# Designing a minibinder for an ASY3-like coiled coil

The target is the meiosis-specific protein ASY3-like coiled-coil domain-containing protein from Pentapetalae, possibly one domain of it.

Target sequence: MPTTVKSSAKKRVSESEASKPEKLKRDAIEDDFDAALSDDIKGIVSALQLIREKAQKDGQKKNDETISSVASEIKSKLDELKTKIEKERQSLAKALSKSSKECENLLKNETAKFQSIYENFCKEKSEHLQALKETISKHEEEKERLFIRYEQLSKLQHFLHPFQ

Starting minibinder: MADIIEELLKSLIEFEEFFVESRSSRKGASGKSRSDAAVERLAMLDTVLEFADFIKELLDELEDGSSNDNS

Folding the sequences together gives this model.
């Protein structure tokens, strides 16, 4: 009794502690990426607000040069952002595909184990049923043999003592 | 021109608000499985990629509109 309780408690505590640090680390990495993405978006908004403000103050020719310069800068930042996002997307997709394959393999393996156990059970059940049939058959044969022998003895005793 | 700049600003501000709300929802409502959360994050990253392409197209229109405004 005491050893069973200690073993169960130790296993449960170990599993809980192992999963917590991994979740916290992953959440922190995603938070850092998301914060950087939010800052990038805010930077693009600020650049566009500058274009709008300058468009209201400056003349057309100067506005065209400013717009082209800031648009080029924003496109460069968007390309950098797309590269970061594509890397993160591919990493996440790869991790998800790997996890999915691991789950598929685990399911396949457990199904194979269950099938093997079930097949062995069916085989053992069939062997036991056959052994029972053979035992019953032997018992019935012995019963018949003894009954015949009893009849023979009865006839012999009747022959020796008629009219009793 | 000014119409395109206002459209870009509106789109970016609305997207930033969506992104902030998505972060808060993830932290506050964590009853979902890890697989569901990962799929939702992939969808969010795909949406950001599509949005970045949309903004580039609008920026290209802004630059073309700037050239055509002289006519």
């Amino acid at each position: 009794m005491p050893t069973t309780v200690k073993s169960s408690a130790k296993k449960r505590v170990s599993e809980s502690e192992a999963s917590k640090p991994e979740k916290l680390k992953r959440d922190a990495i995603e938070d850092d990426f998301d914060a950087a993405l939010s800052d990038d978006i805010k930077g693009i908004v600020s650049a566009l607000q500058l274009i709008r403000e300058k468009a209201q103050k400056d003349g057309q020719k100067k506005n065209d040069e400013t717009i082209s310069s800031v648009a080029s800068e924003i496109k460069s930042k968007l390309d950098e952002l797309k590269t970061k996002i594509e890397k993160e997307r591919q990493s996440l997709a790869k991790a998800l595909s790997k996890s999915s394959k691991e789950c598929e393999n685990l399911l396949k393996n457990e199904t194979a184990k269950f099938q093997s156990i079930y097949e062995n059970f069916c085989k053992e059940k069939s062997e036991h049923l056959q052994a029972l049939k053979e035992t019953i058959s032997k018992h019935e044969e012995e019963k018949e043999r003894l009954f015949i022998r009893y009849e023979q003895l009865s006839k012999l005793q009747h022959f020796l003592h008629p009219f009793q | 021109m000014a119409d395109i700049i206002e459209e870009l600003l509106k789109s970016l501000i609305e997207f930033e608000e969506f992104f902030v709300e998505s972060r808060s929802s993830r932290k506050g409502a964590s009853g979902k499985s890890r697989s569901d959360a990962a799929v939702e994050r992939l969808a969010m990253l795909d949406t950001v990629l599509e949005f970045a392409d949309f903004i580039k197209e609008l920026l290209d229109e802004l630059e073309d509109g700037s050239s055509n405004d002289n006519s």

All structures and outcomes here are computed predictions, and none has been measured experimentally.

## The binder's second helix

How does predicted affinity change with L45→M in the binder's second helix? It holds steady. Leucine lies against the target's I85, E88 and R89, and methionine reaches the same residues. Either flexible methionine or branched leucine seems able to cover this patch, and the starting design stays.

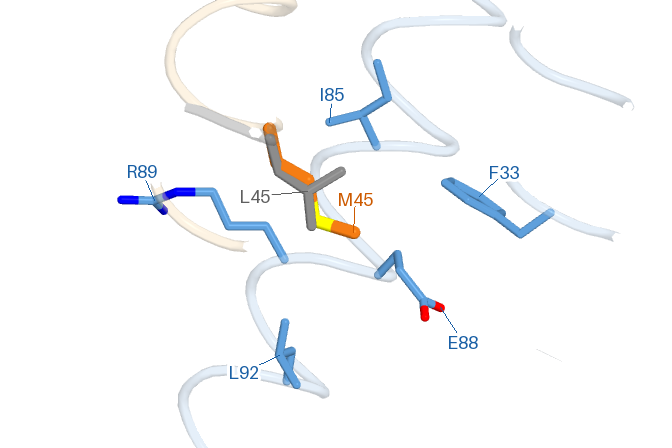
L45→M near the target's I85, E88 and R89, with the old side chain gray, the new one orange and target residues blue. These views use one predicted model apiece and draw its polar contacts as dashes; the description keeps to bonds found in a majority of the models.

Does A38→M, earlier in that helix, send predicted binding up, down or nowhere? Up. Alanine only grazes the target's L92 and L96, whereas methionine settles against L92, A95 and L96. Covering more of this nonpolar surface probably explains the gain, which comes even though the binder's L12 loses touch with the target's L48. This variant becomes the best design so far.

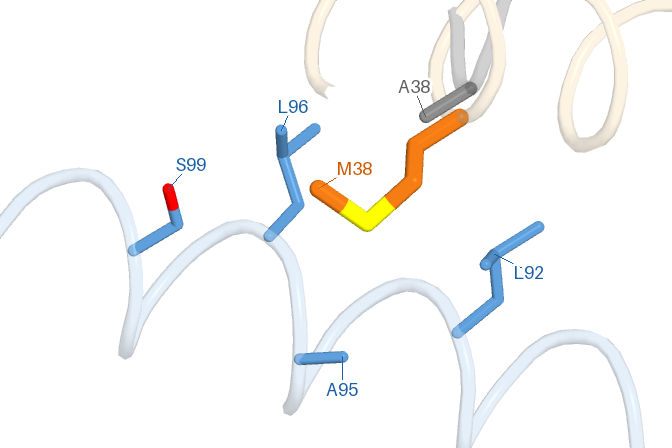
A38→M beside the target's L92, A95, L96 and S99.

## The first helix and the tail

Is there a predicted binding penalty for L9→F in the first helix? None, and no bonus either. Leucine touches the target's V45, L48, Q49 and R52. The aromatic ring keeps these partners except V45, so its extra bulk brings no wider coverage. Leucine stays.

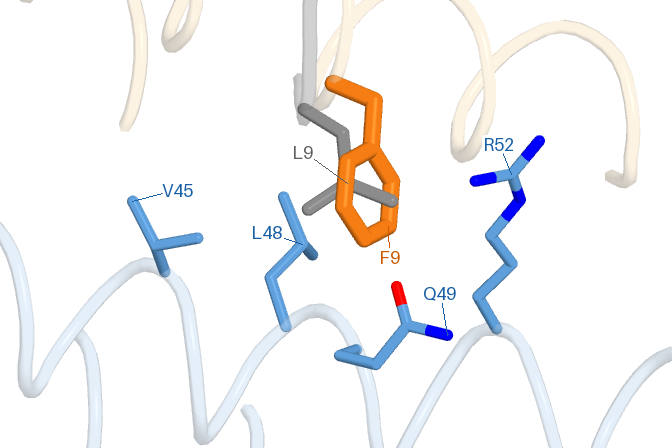
L9→F among the target's V45, L48, Q49 and R52.

What happens to predicted affinity with D69→R in the binder's C-terminal tail? It stays level. Aspartate has no lasting partner, while arginine rests against the target's Q60 and forms a salt bridge with its D64. Meanwhile, the binder's K27 loses its bridge to the target's D31. An exposed charge pair on a loop may be worth little, and the substitution is not kept.

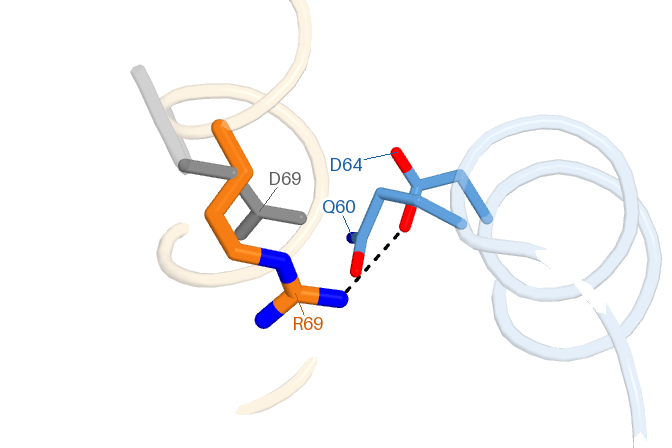
D69→R near the target's Q60 and D64.

Up, down or flat: where does I13→Q, in the first helix, take predicted binding? Flat. Neither isoleucine nor glutamine holds on to the target in these models, which may be why a polar side chain is tolerated. The binder's E16 picks up contact with the target's I41, but the best design so far is unchanged.

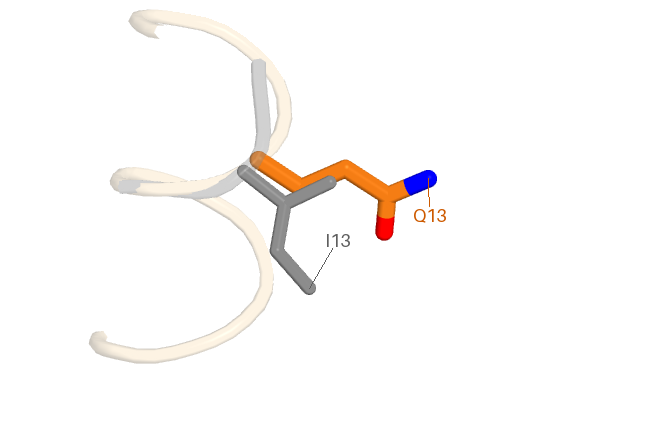
I13→Q, with no target residue close enough to draw.

Does D69→K in the tail cost any predicted affinity? It neither costs nor adds any. Like aspartate, lysine finds no stable partner, and the bridge from the binder's K27 to the target's D31 again disappears. A positive charge here does not seem enough to help, so aspartate remains.

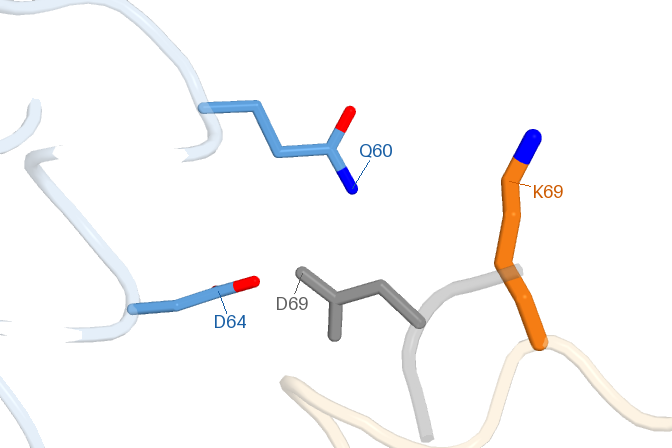
D69→K near the target's Q60 and D64.

How does predicted affinity respond to V20→Q in the first helix? It rises. Valine makes no sustained contact, but the longer glutamine hydrogen-bonds to the target's S38. Pairing an amide with that hydroxyl is the likely benefit, despite lost contacts from the binder's I5 to the target's I51 and a lost salt bridge from the binder's R41 to the target's E30. Q20 joins M38 in the best design so far.

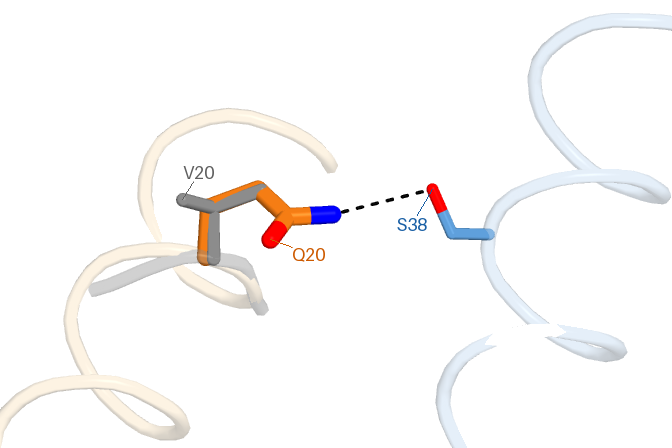
V20→Q beside the target's S38.

## Side chains along the helices and tail

Which way does D53→Q, in the second helix, move predicted binding? Neither way. Aspartate's salt bridge with the target's K82 becomes a hydrogen bond from glutamine. The lysine appears equally well served by a neutral polar partner, and D53 is retained.

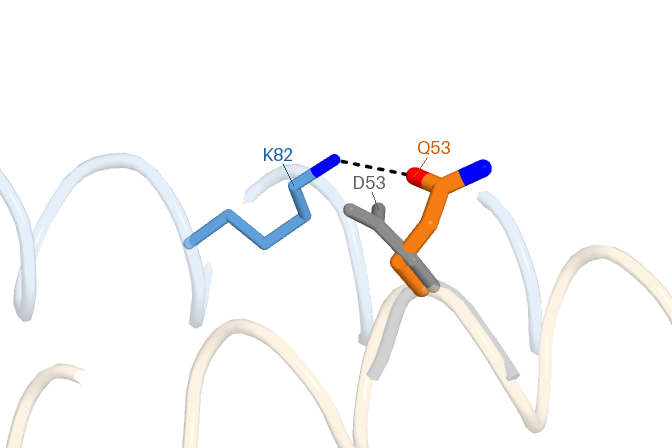
D53→Q beside the target's K82.

Is there a predicted penalty for D69→R now that Q20 is present? No, nor is there a bonus. In this background, the backbone of D69 hydrogen-bonds to the target's Q60, while arginine makes no persistent contact. Its earlier salt bridge does not return, suggesting that the tail has no firmly preferred position. The variant is set aside.

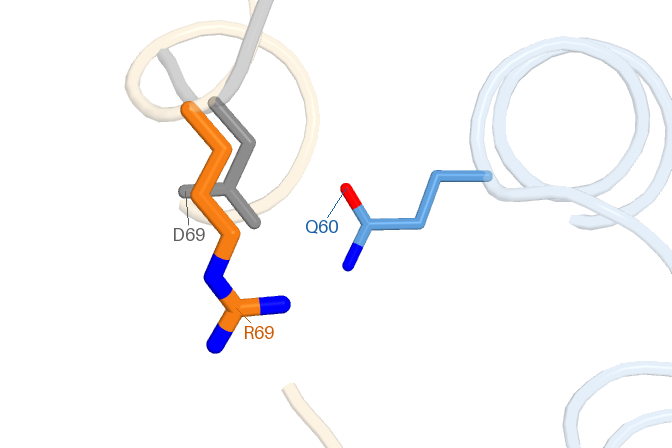
D69→R near the target's Q60.

What does V39→I, in the second helix, do to predicted affinity? It leaves it about the same. Both branched side chains lean on the target's L96, and isoleucine's additional carbon finds no new partner. Valine stays.

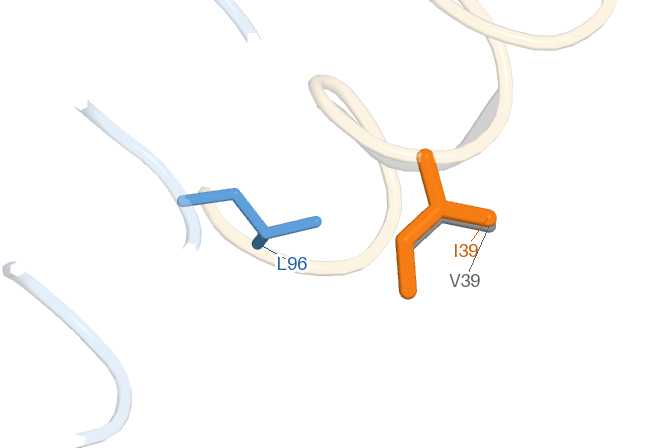
V39→I beside the target's L96.

Is predicted binding up, down or flat with N70→S in the tail? Flat. Asparagine hydrogen-bonds to the target's D64, whereas the shorter serine only brushes its Q60. That bond appears dispensable, although the substitution offers no reason to adopt it.

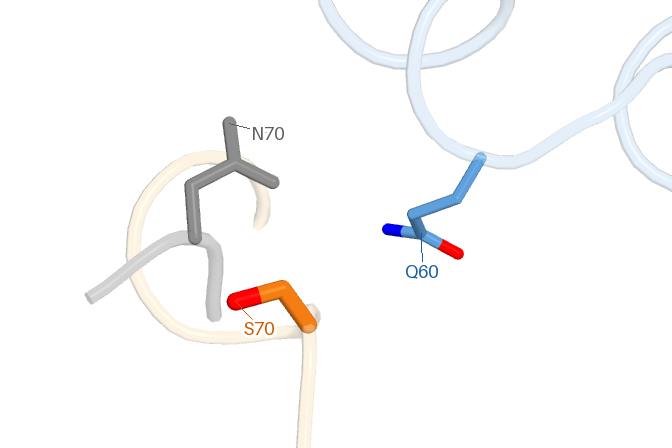
N70→S near the target's Q60, with the old binder laid onto the new pose.

Does L8→W in the first helix carry a predicted binding penalty? Yes, a large one. Leucine sits against the target's L48, but tryptophan keeps no reliable contact, and the binder's L12 also loses the target's I44. The broad, rigid ring probably fits poorly and disturbs the neighboring hydrophobic packing. Contacts gained from the binder's E16 and R41 to the target's K42 and E88, respectively, do not make up for it. Leucine is kept.

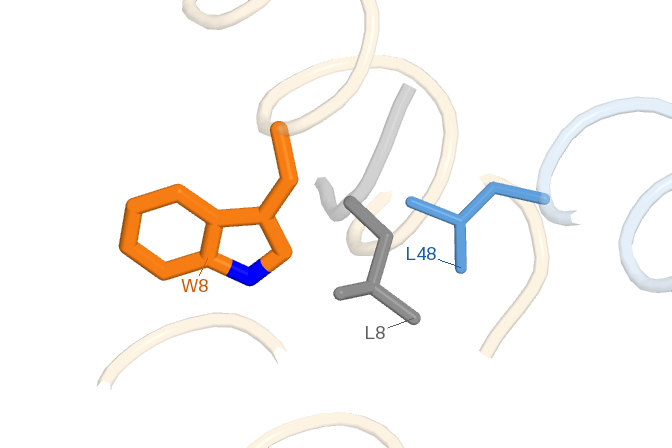
L8→W near the target's L48.

How does predicted affinity change with A52→L in the second helix? It rises. Alanine touches the target's K82, while leucine reaches its L81, plausibly burying more hydrophobic surface. The binder's K56 also no longer sits close to the target's K82, which may ease repulsion between like charges. The best design so far now carries Q20, M38 and L52.

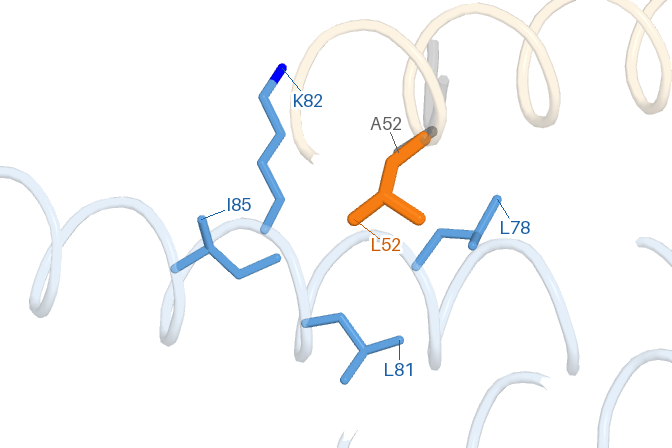
A52→L among the target's L78, L81, K82 and I85.

Does V39→Q, in the same helix, push predicted binding up or down, or leave it flat? Flat. Valine's contact with the target's L96 dwindles to a light touch with glutamine. Together with the isoleucine variant, this suggests that position 39 contributes little. Valine again remains.

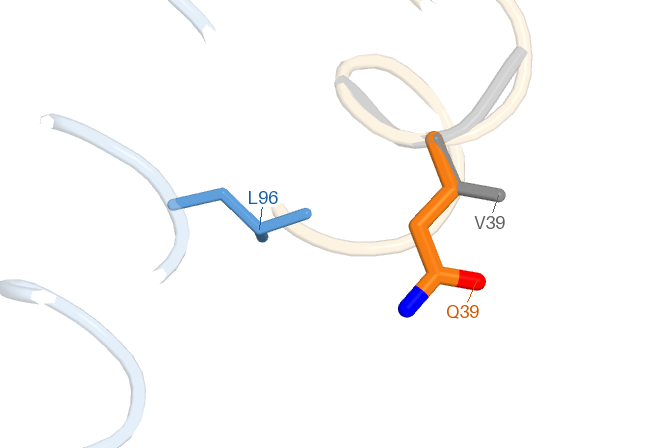
V39→Q beside the target's L96.

Is any predicted affinity lost with S71→N at the tip of the tail? None is lost and none gained. Neither polar side chain engages the target consistently, as might be expected at a free chain end. Serine stays.

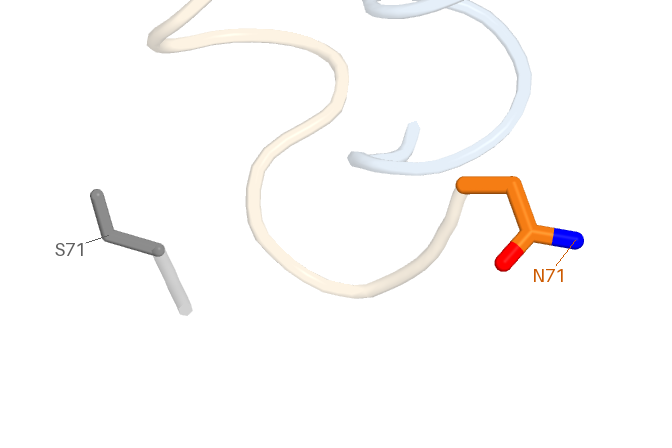
S71→N, with the old binder laid onto the new pose and no target residue close enough to draw.

## The N-terminal end of the second helix

What becomes of predicted affinity with S35→I? It holds steady. Serine skims the target's L96 and S99, and isoleucine makes fuller contact with both. The contacts do not explain why this brings no gain when enlarging position 38 does. The substitution is not carried forward.

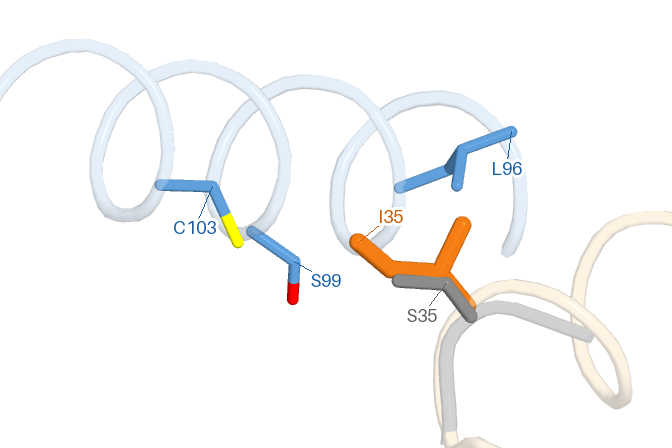
S35→I near the target's L96, S99 and C103.

Up, down or flat for predicted binding with R34→E? Flat. The binder's arginine lies against the target's R26, putting positive charges close together, and glutamate replaces that pairing with a salt bridge. Surrounding water may screen both the repulsion and the attraction. Arginine remains.

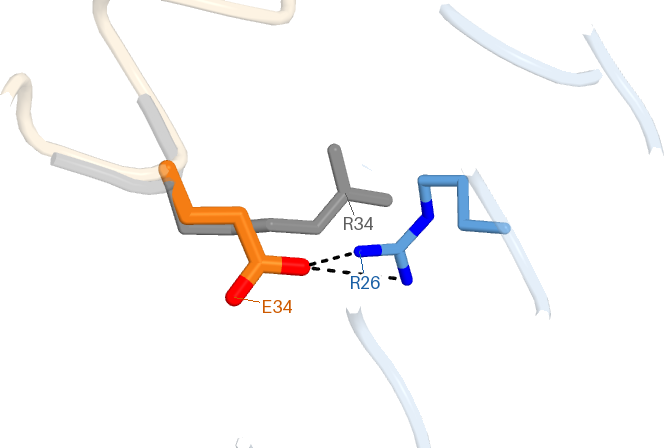
R34→E beside the target's R26.

Is there a predicted penalty for R34→A? None, and no bonus. Alanine gives up the contact with the target's R26 along with the like-charge pairing. Positive, negative and neutral residues all fare alike, so this position seems to matter little, and the design is unchanged.

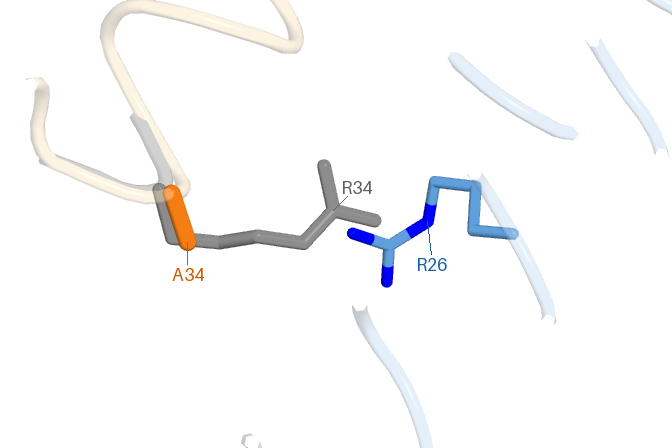
R34→A near the target's R26.

How does M38→I affect predicted affinity? It stays about level. Isoleucine covers the target's L92, A95 and L96, just as methionine does. Elsewhere, the binder's S35 gains a hydrogen bond to the target's S99, and its L49 replaces its D46 in packing against the target's R89. Position 38 seems to need hydrophobic bulk more than one particular shape. Methionine is kept.

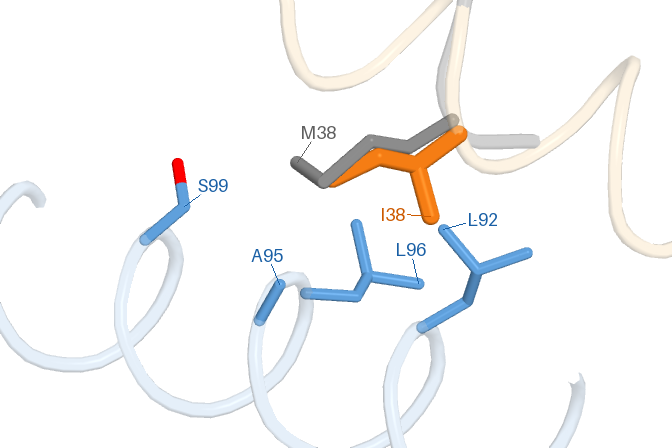
M38→I beside the target's L92, A95, L96 and S99.

## The complex as a whole

The best design overall combines V20→Q, A38→M and A52→L. Its predicted binding is far better than that of the starting design, and its interface is modelled with confidence.

Final sequence: MADIIEELLKSLIEFEEFFQESRSSRKGASGKSRSDAMVERLAMLDTVLEFLDFIKELLDELEDGSSNDNS

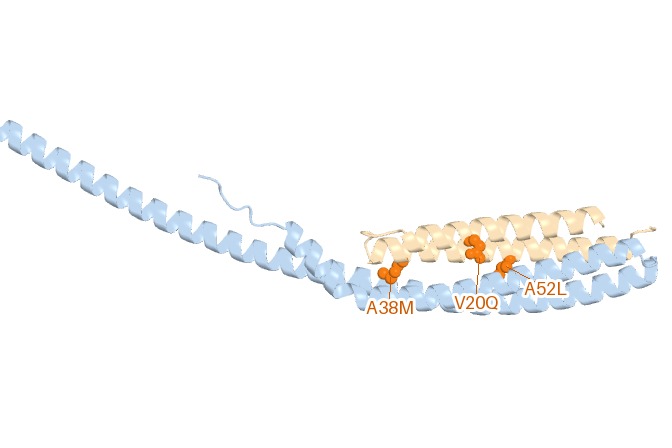
The final complex, with the target pale blue, the binder pale orange and side chains that differ from the start as orange spheres.

## What this target wants from a binder

The predictions favor a long hydrophobic face spread across both binder helices. On the first, L8, L9, L12, F15 and F19 cover the target from L37 to L48. On the second, M38, L42, L45, V48, L49, L52, I55, L59 and L62 follow the target from L96 back to I67. Many of these positions are untested, so their importance is inferred from the models.

Within that face, the predictions favor replacing alanine where a larger nonpolar side chain can reach the target: methionine or isoleucine at binder position 38, and leucine at 52. Position 20 does better with glutamine, which can hydrogen-bond to the target's S38. Position 8 favors leucine, and tryptophan there is the clearest thing to avoid.

Complementary charges border the modelled interface. The binder's R26 faces the target's E30, D31 and D34, while the binder's D46, D53, K56 and D60 pair with the target's R89, K82, D79 and K75, respectively. Neutral glutamine serves about as well at 53. The substitutions tried at binder positions 34, 35 and 39 and in the tail bring no clear predicted gain, even when they add contacts or a salt bridge.